The target is a DUF4406 domain-containing protein from Prevotella.

Target sequence: MNKRVYISLPITGRELEERRAYADKAAEKIREKSLDKEKIKTITPFEINEDPSLPYSQLMGKDIAALLECSAILLCKGWEKSKGCRLEKATADIYDLEILFEE

Starting nanobody, numbered sequentially along the chain: QVQLQESGGGLVQAGGSLRLSCAASGGTFRIKQMAWFRQAPGKAREFAAGITRSGIWADYEDSVKGRFTISRDNAKNTMYLQMNSLKPEDTAVYYCAASDSNEWYDGRDPDGLDYWGKGTQVTVSS

Predicted complex (target, then binder):
């Protein structure tokens, strides 16, 4: 049983190291709040895309491929105004992934 | 047609515990998230606890955090609410609810839940 949560957060136009720290913290929080902490794994866009200098289409394509291997998505604050997050949410909805929202 | 049946309610002294169950039947493939709501006399129905379809995440109203634990067993189509350290203020009818949506909304809004049980009375005496 693959219980992996994709961390979806706005990145474009933001400071990358701050966003990496935010993503890591969000991932830790969702694992900590899990009812079965040993069975929950997370993945962030920064763990998927180690080279942020790649064209956006390649970064987004790799993110979507990774998302489709997950069982759930966590939509972080600000997702409504992010094109990447909105695409990821739509993908999760279409493919019947569980959709979670940050507090 | 989805049906939700609560059980486990009753009378208990303050400081005591109860475990509520909610058994789902009829079209259970439509049940995604599940929640417990409660309604005290003369008050609006309020969110108590919610749990995701997979059971990997739960949310609680502030007044019950640390005392109530929600869980579910998808193989049995049953949700549970373990209620510890009960207070007279916990006296209410407790309703099982469920959503047919793929999205986890803040389950605090009862209009976001598609299916409801008939409720079970919990009474906590001083």
């Amino acid at each position: 049983m693959n219980k992996r949560v994709y961390i979806s957060l706005p990145i474009t136009g933001r400071e990358l190291e701050e966003r990496r720290a935010y993503a890591d913290k969000a991932a830790e929080k969702i694992r900590e709040k899990s009812l079965d902490k040993e069975k929950i794994k997370t993945i962030t866009p920064f763990e998927i895309n180690e080279d942020p200098s790649l064209p956006y289409s390649q970064l987004m394509g790799k993110d979507i491929a990774a998302l489709l291997e997950c069982s759930a998505i966590l939509l972080c604050k600000g997702w409504e105004k992010s094109k990447g997050c909105r695409l990821e949410k739509a993908t999760a909805d279409i493919y019947d992934l569980e959709i979670l929202f940050e507090e | 047609q989805v049906q939700l049946q609560e059980s486990g309610g009753g009378l208990v002294q303050a400081g005591g515990s109860l475990r509520l169950s909610c058994a789902a039947s009829g079209g259970t493939f439509r049940i995604k998230q599940m929640a417990w709501f409660r309604q005290a006399p003369g008050k609006a129905r309020e969110f108590a606890a919610g749990i995701t379809r997979s059971g990997i995440w739960a949310d609680y109203e502030d007044s019950v955090k640390g005392r109530f634990t929600i869980s579910r067993d998808n193989a049995k189509n049953t949700m549970y609410l373990q209620m510890n350290s009960l207070k007279p203020e916990d006296t209410a009818v407790y309703y099982c609810a469920a959503s047919d949506s793929n999205e986890w909304y803040d389950g605090r809004d009862p209009d976001g839940l598609d299916y409801w049980g008939k409720g079970t009375q919990v009474t906590v005496s001083s």

All structures and effects on binding are computed estimates, and none has been tested experimentally.

What happens when the starting nanobody receives S54T and W57P in CDR2 and D106P in CDR3? The design ranks worse. Neither it nor the start has a reliably modeled binding position, so there are no contacts to compare. Proline restricts the backbone and cannot donate a backbone hydrogen bond, but whether that matters here is unknown.

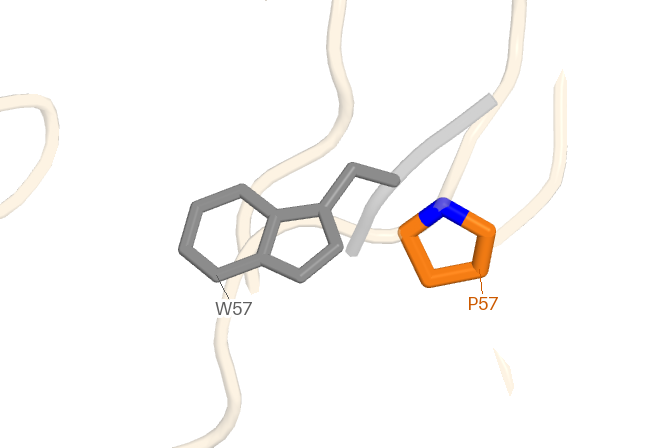
W57P, with the old binder laid onto the new pose and no target residue near enough to draw; close-ups show old side chains in gray, new ones in orange and target residues in blue. Dashes in these pictures mark polar contacts in a single prediction; the discussion ignores those that don't recur across predictions.

How does the start respond to W57R in CDR2 with N102K and W104F in CDR3? Predicted affinity decreases. The mutations add positive charge and remove two large indole rings, but the placement on the target remains uncertain and no single mutation can be blamed.

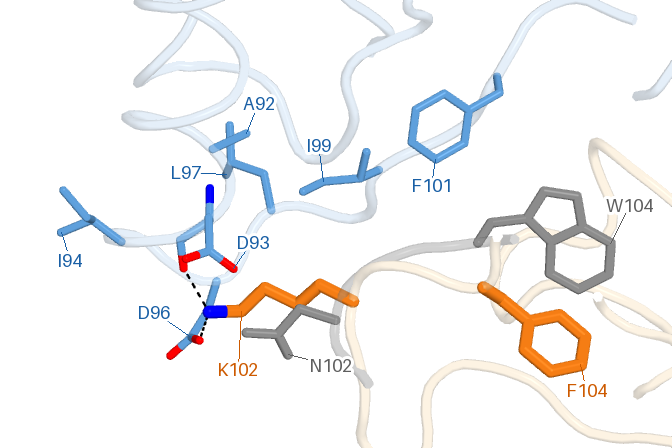
N102K and W104F near target residues A92, D93, D96, L97, I99 and F101.

What does T52Q in CDR2 do on its own? It is predicted to be harmful. A short, branched side chain becomes a longer, flexible amide, and the model still settles on no binding position that could explain the loss.

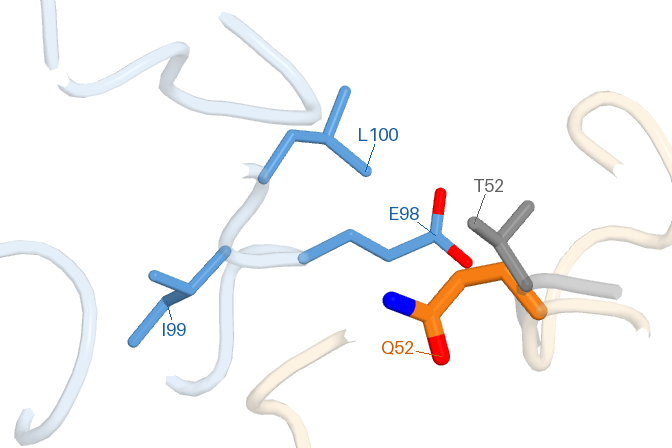
T52Q with target residues E98, I99 and L100.

What about S54K in CDR2 together with W104S in CDR3? This design ranks lower than the start. One loop gains a long cation and the other loses an aromatic ring, with no dependable interface to show which matters.

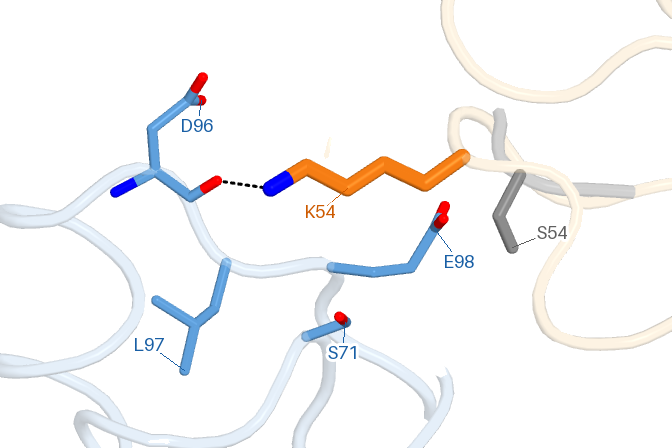
S54K with target residues S71, D96, L97 and E98.

How do the CDR2 mutations T52N and G55R fare? They are expected to reduce affinity. Replacing glycine with arginine adds bulk and limits backbone freedom, although the pose is again too uncertain to establish a cause.

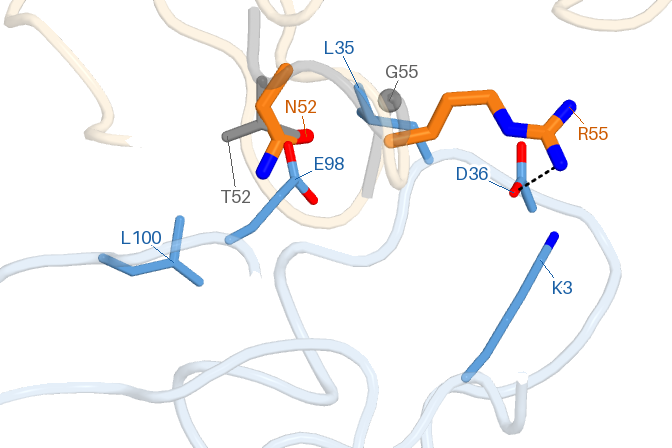
T52N and G55R with target residues K3, L35, D36, E98 and L100.

What follows from K32Y in CDR1? The design ranks better and becomes the best design so far. The nanobody now has a well-defined pose, yet its Y32 makes no consistent contact with the target. The benefit may be indirect, perhaps through aromatic support for the neighboring loops.

In this pose, CDR3 residues N102 and W104 form backbone hydrogen bonds with I99 in a target strand. In CDR2, S54 hydrogen-bonds to target E98, I56 bonds to the backbone of target L35, and W57 lies against a largely hydrophobic patch.

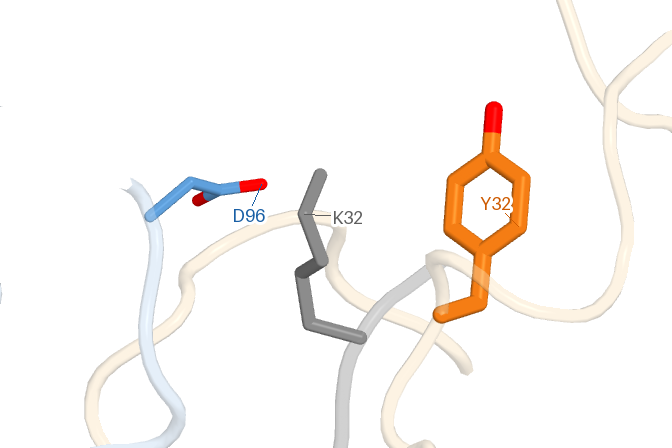
K32Y with target residue D96.

With Y32 carried forward, what is the effect of N102D in CDR3? Predicted affinity decreases sharply. Besides pairing with the backbone of target I99 and packing against that residue, the binder's N102 hydrogen-bonds to the backbone of target L97. With aspartate, the pose becomes unreliable. Aspartate has nearly the same shape but lacks the amide hydrogen donor, and it brings negative charge near target D93 and D96. Either could explain the loss.

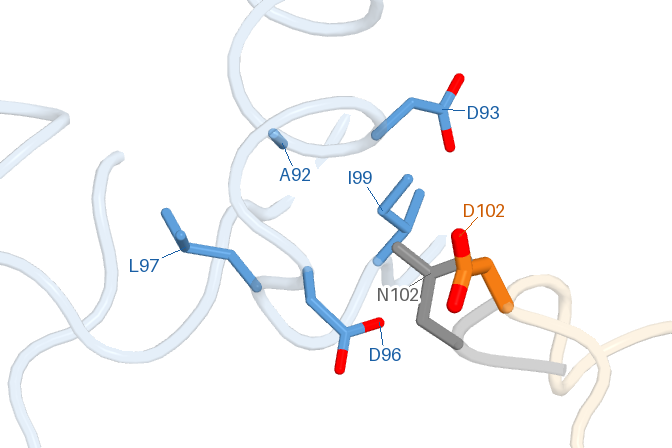
N102D laid onto the earlier design's pose, with target residues A92, D93, D96, L97 and I99.

What if the same position takes serine, in N102S? This ranks far worse than the best design so far, and no clear pose survives. Serine is neutral, so charge repulsion cannot be the whole story at this position. Its hydroxyl may be too short to reach the backbone of target L97, suggesting that both reach and hydrogen donation matter.

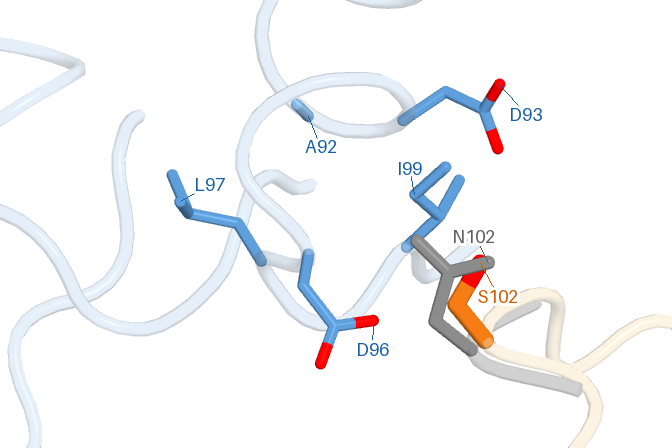
N102S with target residues A92, D93, D96, L97 and I99.

How does the Y32 design take S54N and W57Y in CDR2? The pair is predicted to be very harmful. The binder's S54 bonds to target E98 through both backbone and side chain. Its W57 rests against target V5, I30, K33, I40, A72 and L100 and hydrogen-bonds to the backbone of I30. After the mutations, the binding position is uncertain. Tyrosine may cover this patch less fully and cannot place a donor where the indole does, while asparagine may fit poorly beside E98. Their effects cannot be separated.

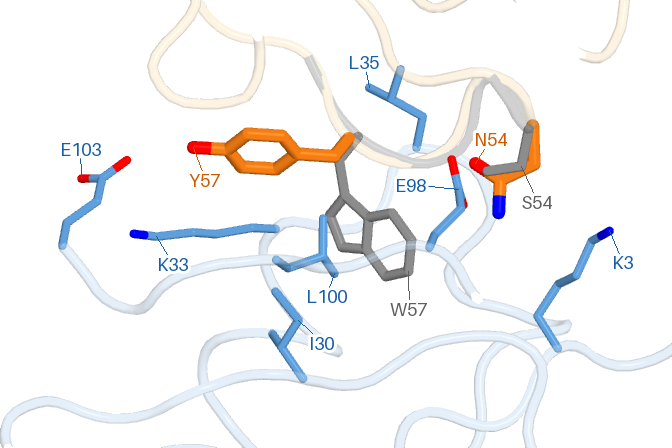
W57Y and S54N laid onto the earlier design's pose, with target residues including I30, K33, L35, E98 and L100.

What comes of combining T52I in CDR2 with N102I and E103R in CDR3? The design ranks much lower and loses its defined pose. The binder's T52 only grazes target E98 and L100, whereas its E103 forms a salt bridge with target K89 and leans on I99 and F101. Arginine would face K89 with a like charge, and isoleucine at 102 cannot make a side-chain hydrogen bond. Both are plausible causes.

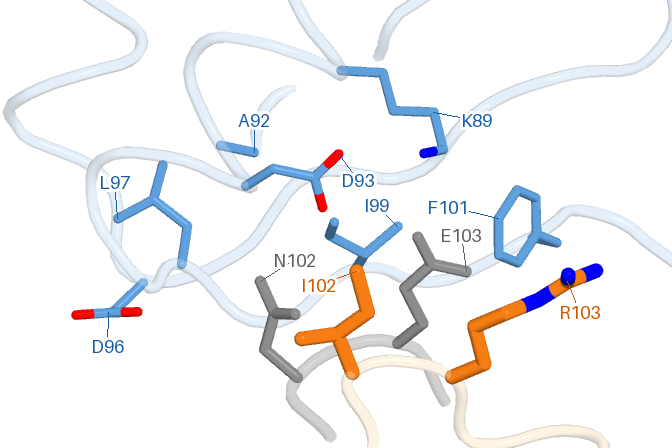
N102I and E103R with target residues including K89, D93, L97, I99 and F101.

Where do the CDR3 mutations W104F and Y105R leave the design? Predicted affinity increases greatly, making this the best design so far. The binder's F104 keeps the backbone bond to target I99 and the packing against L100, so the smaller ring appears sufficient. Y105 had no lasting contact, but R105 lies against target F101, an aromatic surface that can suit arginine's long chain and flat, charged tip. The binder's N102 also gains a hydrogen bond to the backbone of target A92. Neither mutation is tested alone, so the credit belongs to the pair.

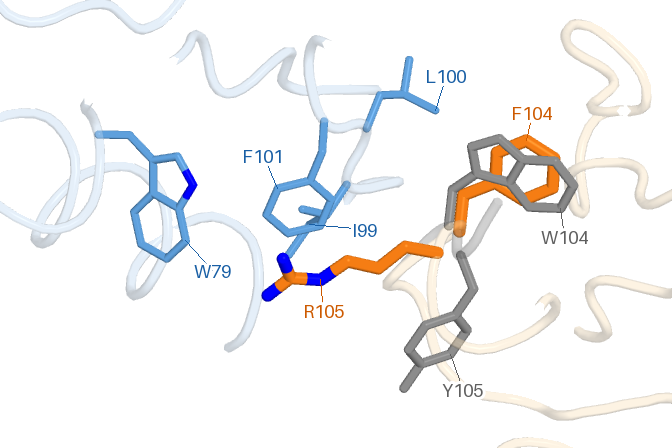
W104F and Y105R with target residues W79, I99, L100 and F101.

With F104 and R105 retained, what do T52V and G55K in CDR2 and R105V in CDR3 do? They are expected to reduce affinity greatly, and the model no longer places the nanobody reliably. Valine may be too short to reach target F101 as R105 does. The binder's T52 and G55 made only glancing contacts, G55 with target L35, but losing a hydroxyl or a flexible glycine could still reshape CDR2.

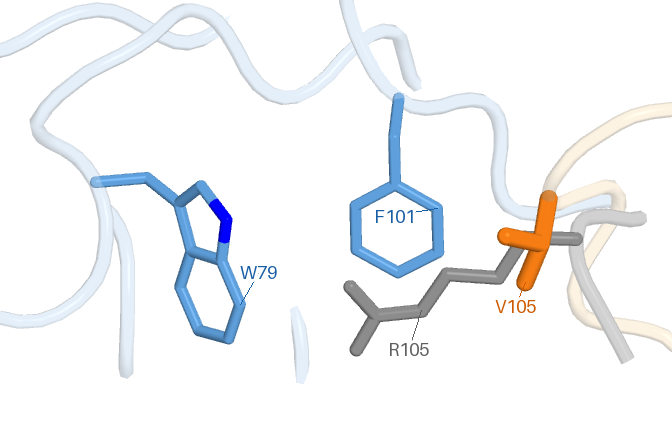
R105V with target residues W79 and F101.

What is the result of T52S in CDR2 with N102K in CDR3? The design ranks far worse, although it keeps a defined pose. The binder's K102 retains the backbone pairing with target I99 and lies against D93, D96 and I99, but the bonds to the backbones of A92 and L97 disappear. Its S52 brushes only target E98.

Elsewhere, the binder's W57 loses its bond to target I30 and its contact with K33 while picking up E98. Binder R53 gains a bond to the backbone of target D96, and binder A58 meets target L35. These shifts suggest that new contacts, even a lysine among acidic residues, do not replace the original hydrogen bonds, though T52S may share the blame.

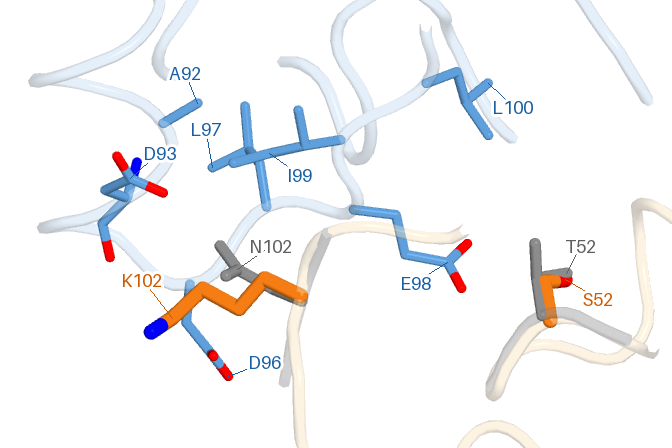
N102K and T52S with target residues including A92, D93, D96, L97, E98 and I99.

How does the design carrying Y32, F104 and R105 respond to I56A in CDR2 with D106G and D111E in CDR3? The combination is predicted to be helpful and becomes the best design so far. The binder's A56 gives up isoleucine's packing against target K3, S34 and I40, keeps the backbone pairing with L35, and adds a backbone hydrogen bond to S34. Neighboring W57 trades contact with target A72 for S34. A smaller side chain may let the loop settle closer. Binder positions 106 and 111 have no steady contact before or after, but could contribute through the shape of CDR3.

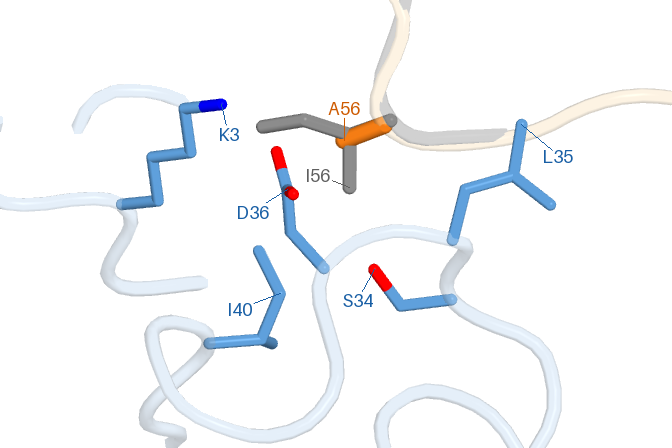
I56A with target residues K3, S34, L35, D36 and I40.

Keeping those mutations, what happens on adding S54G and A56N in CDR2 and N102D in CDR3? Predicted affinity decreases steeply, and the pose is no longer dependable. Glycine removes the hydroxyl that bonds to target E98, and asparagine may crowd the backbone contacts with target S34 and L35. N102D was already very unfavorable alone, so this says little about the other two.

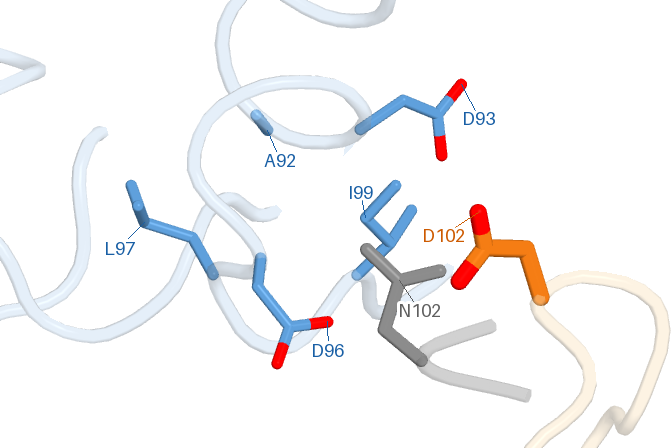
N102D laid onto the earlier design's pose, with target residues A92, D93, D96, L97 and I99.

What about S54T in CDR2 with E103R in CDR3? The design ranks much lower, with no settled binding position. The binder's E103 sits near target D93, so reversing its charge might relieve repulsion, but it also sacrifices the salt bridge with target K89. Both designs containing E103R do badly, which suggests that K89 matters more. Neither isolates it, however, and threonine's extra methyl could disturb the bonds to target E98.

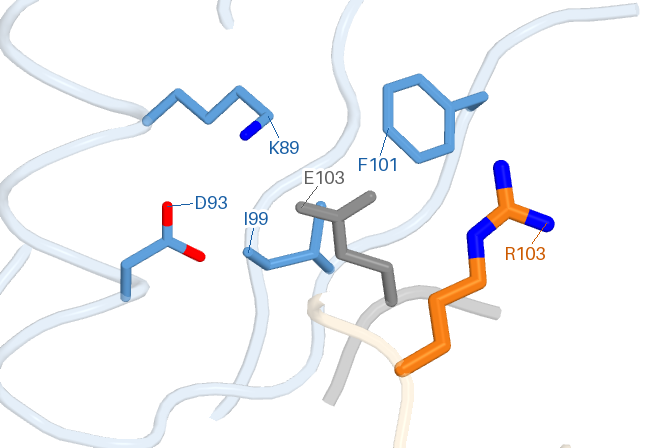
E103R with target residues K89, D93, I99 and F101.

How do the CDR3 mutations N102D, F104L and R105M fare together? They are predicted to be very harmful, leaving the pose unresolved. Leucine and methionine could in principle still pack against target L100 and F101, though without the aromatic ring or the charge. N102D again removes the donor to the backbone of target L97 and may be enough to explain the result.

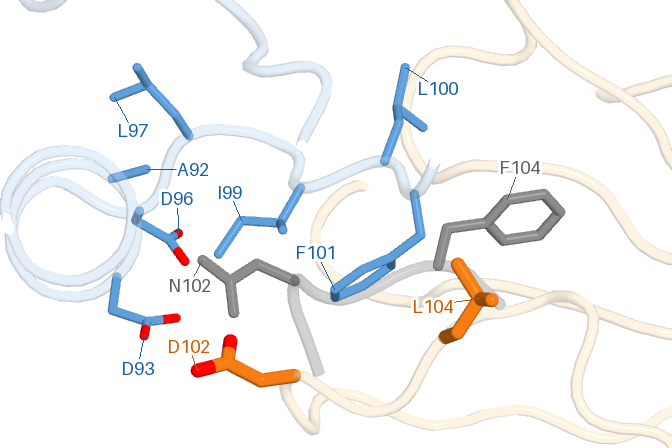
N102D and F104L laid onto the earlier design's pose, with target residues including D93, D96, L97, I99, L100 and F101.

The best design overall carries K32Y, I56A, W104F, Y105R, D106G and D111E. It ranks far better than the start and has a confidently modeled interface.

Final sequence: QVQLQESGGGLVQAGGSLRLSCAASGGTFRIYQMAWFRQAPGKAREFAAGITRSGAWADYEDSVKGRFTISRDNAKNTMYLQMNSLKPEDTAVYYCAASDSNEFRGGRDPEGLDYWGKGTQVTVSS

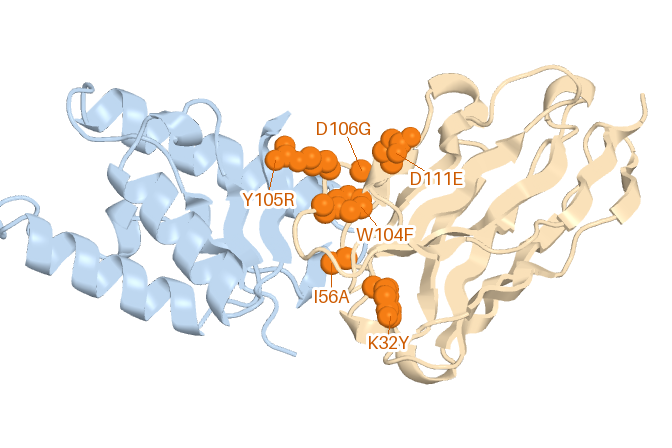
The final complex, with the target in pale blue, the binder in pale orange and side chains that differ from the start as orange spheres.

The predictions favor a binder whose CDR3 pairs with the target backbone at I99. Asparagine at binder position 102, bonding to the backbone of target L97, is the best-supported requirement. It is followed by glutamate at 103 facing target K89, phenylalanine at 104 on target L100, and arginine at 105 on target F101.

In CDR2, the favored design uses R53 for a salt bridge with target D96, serine at 54 for bonds to target E98, and a small residue at 56 whose backbone meets target S34 and L35. Tryptophan at 57 covers the patch around target V5, I30, I40 and L100. Tyrosine at 32 in CDR1 appears to help indirectly.

The predictions argue most clearly against replacing the binder's N102. With less certainty, since the evidence comes from combined mutations or uncertain poses, they also disfavor reversing the charge at 103 and replacing T52, S54, G55 or W57.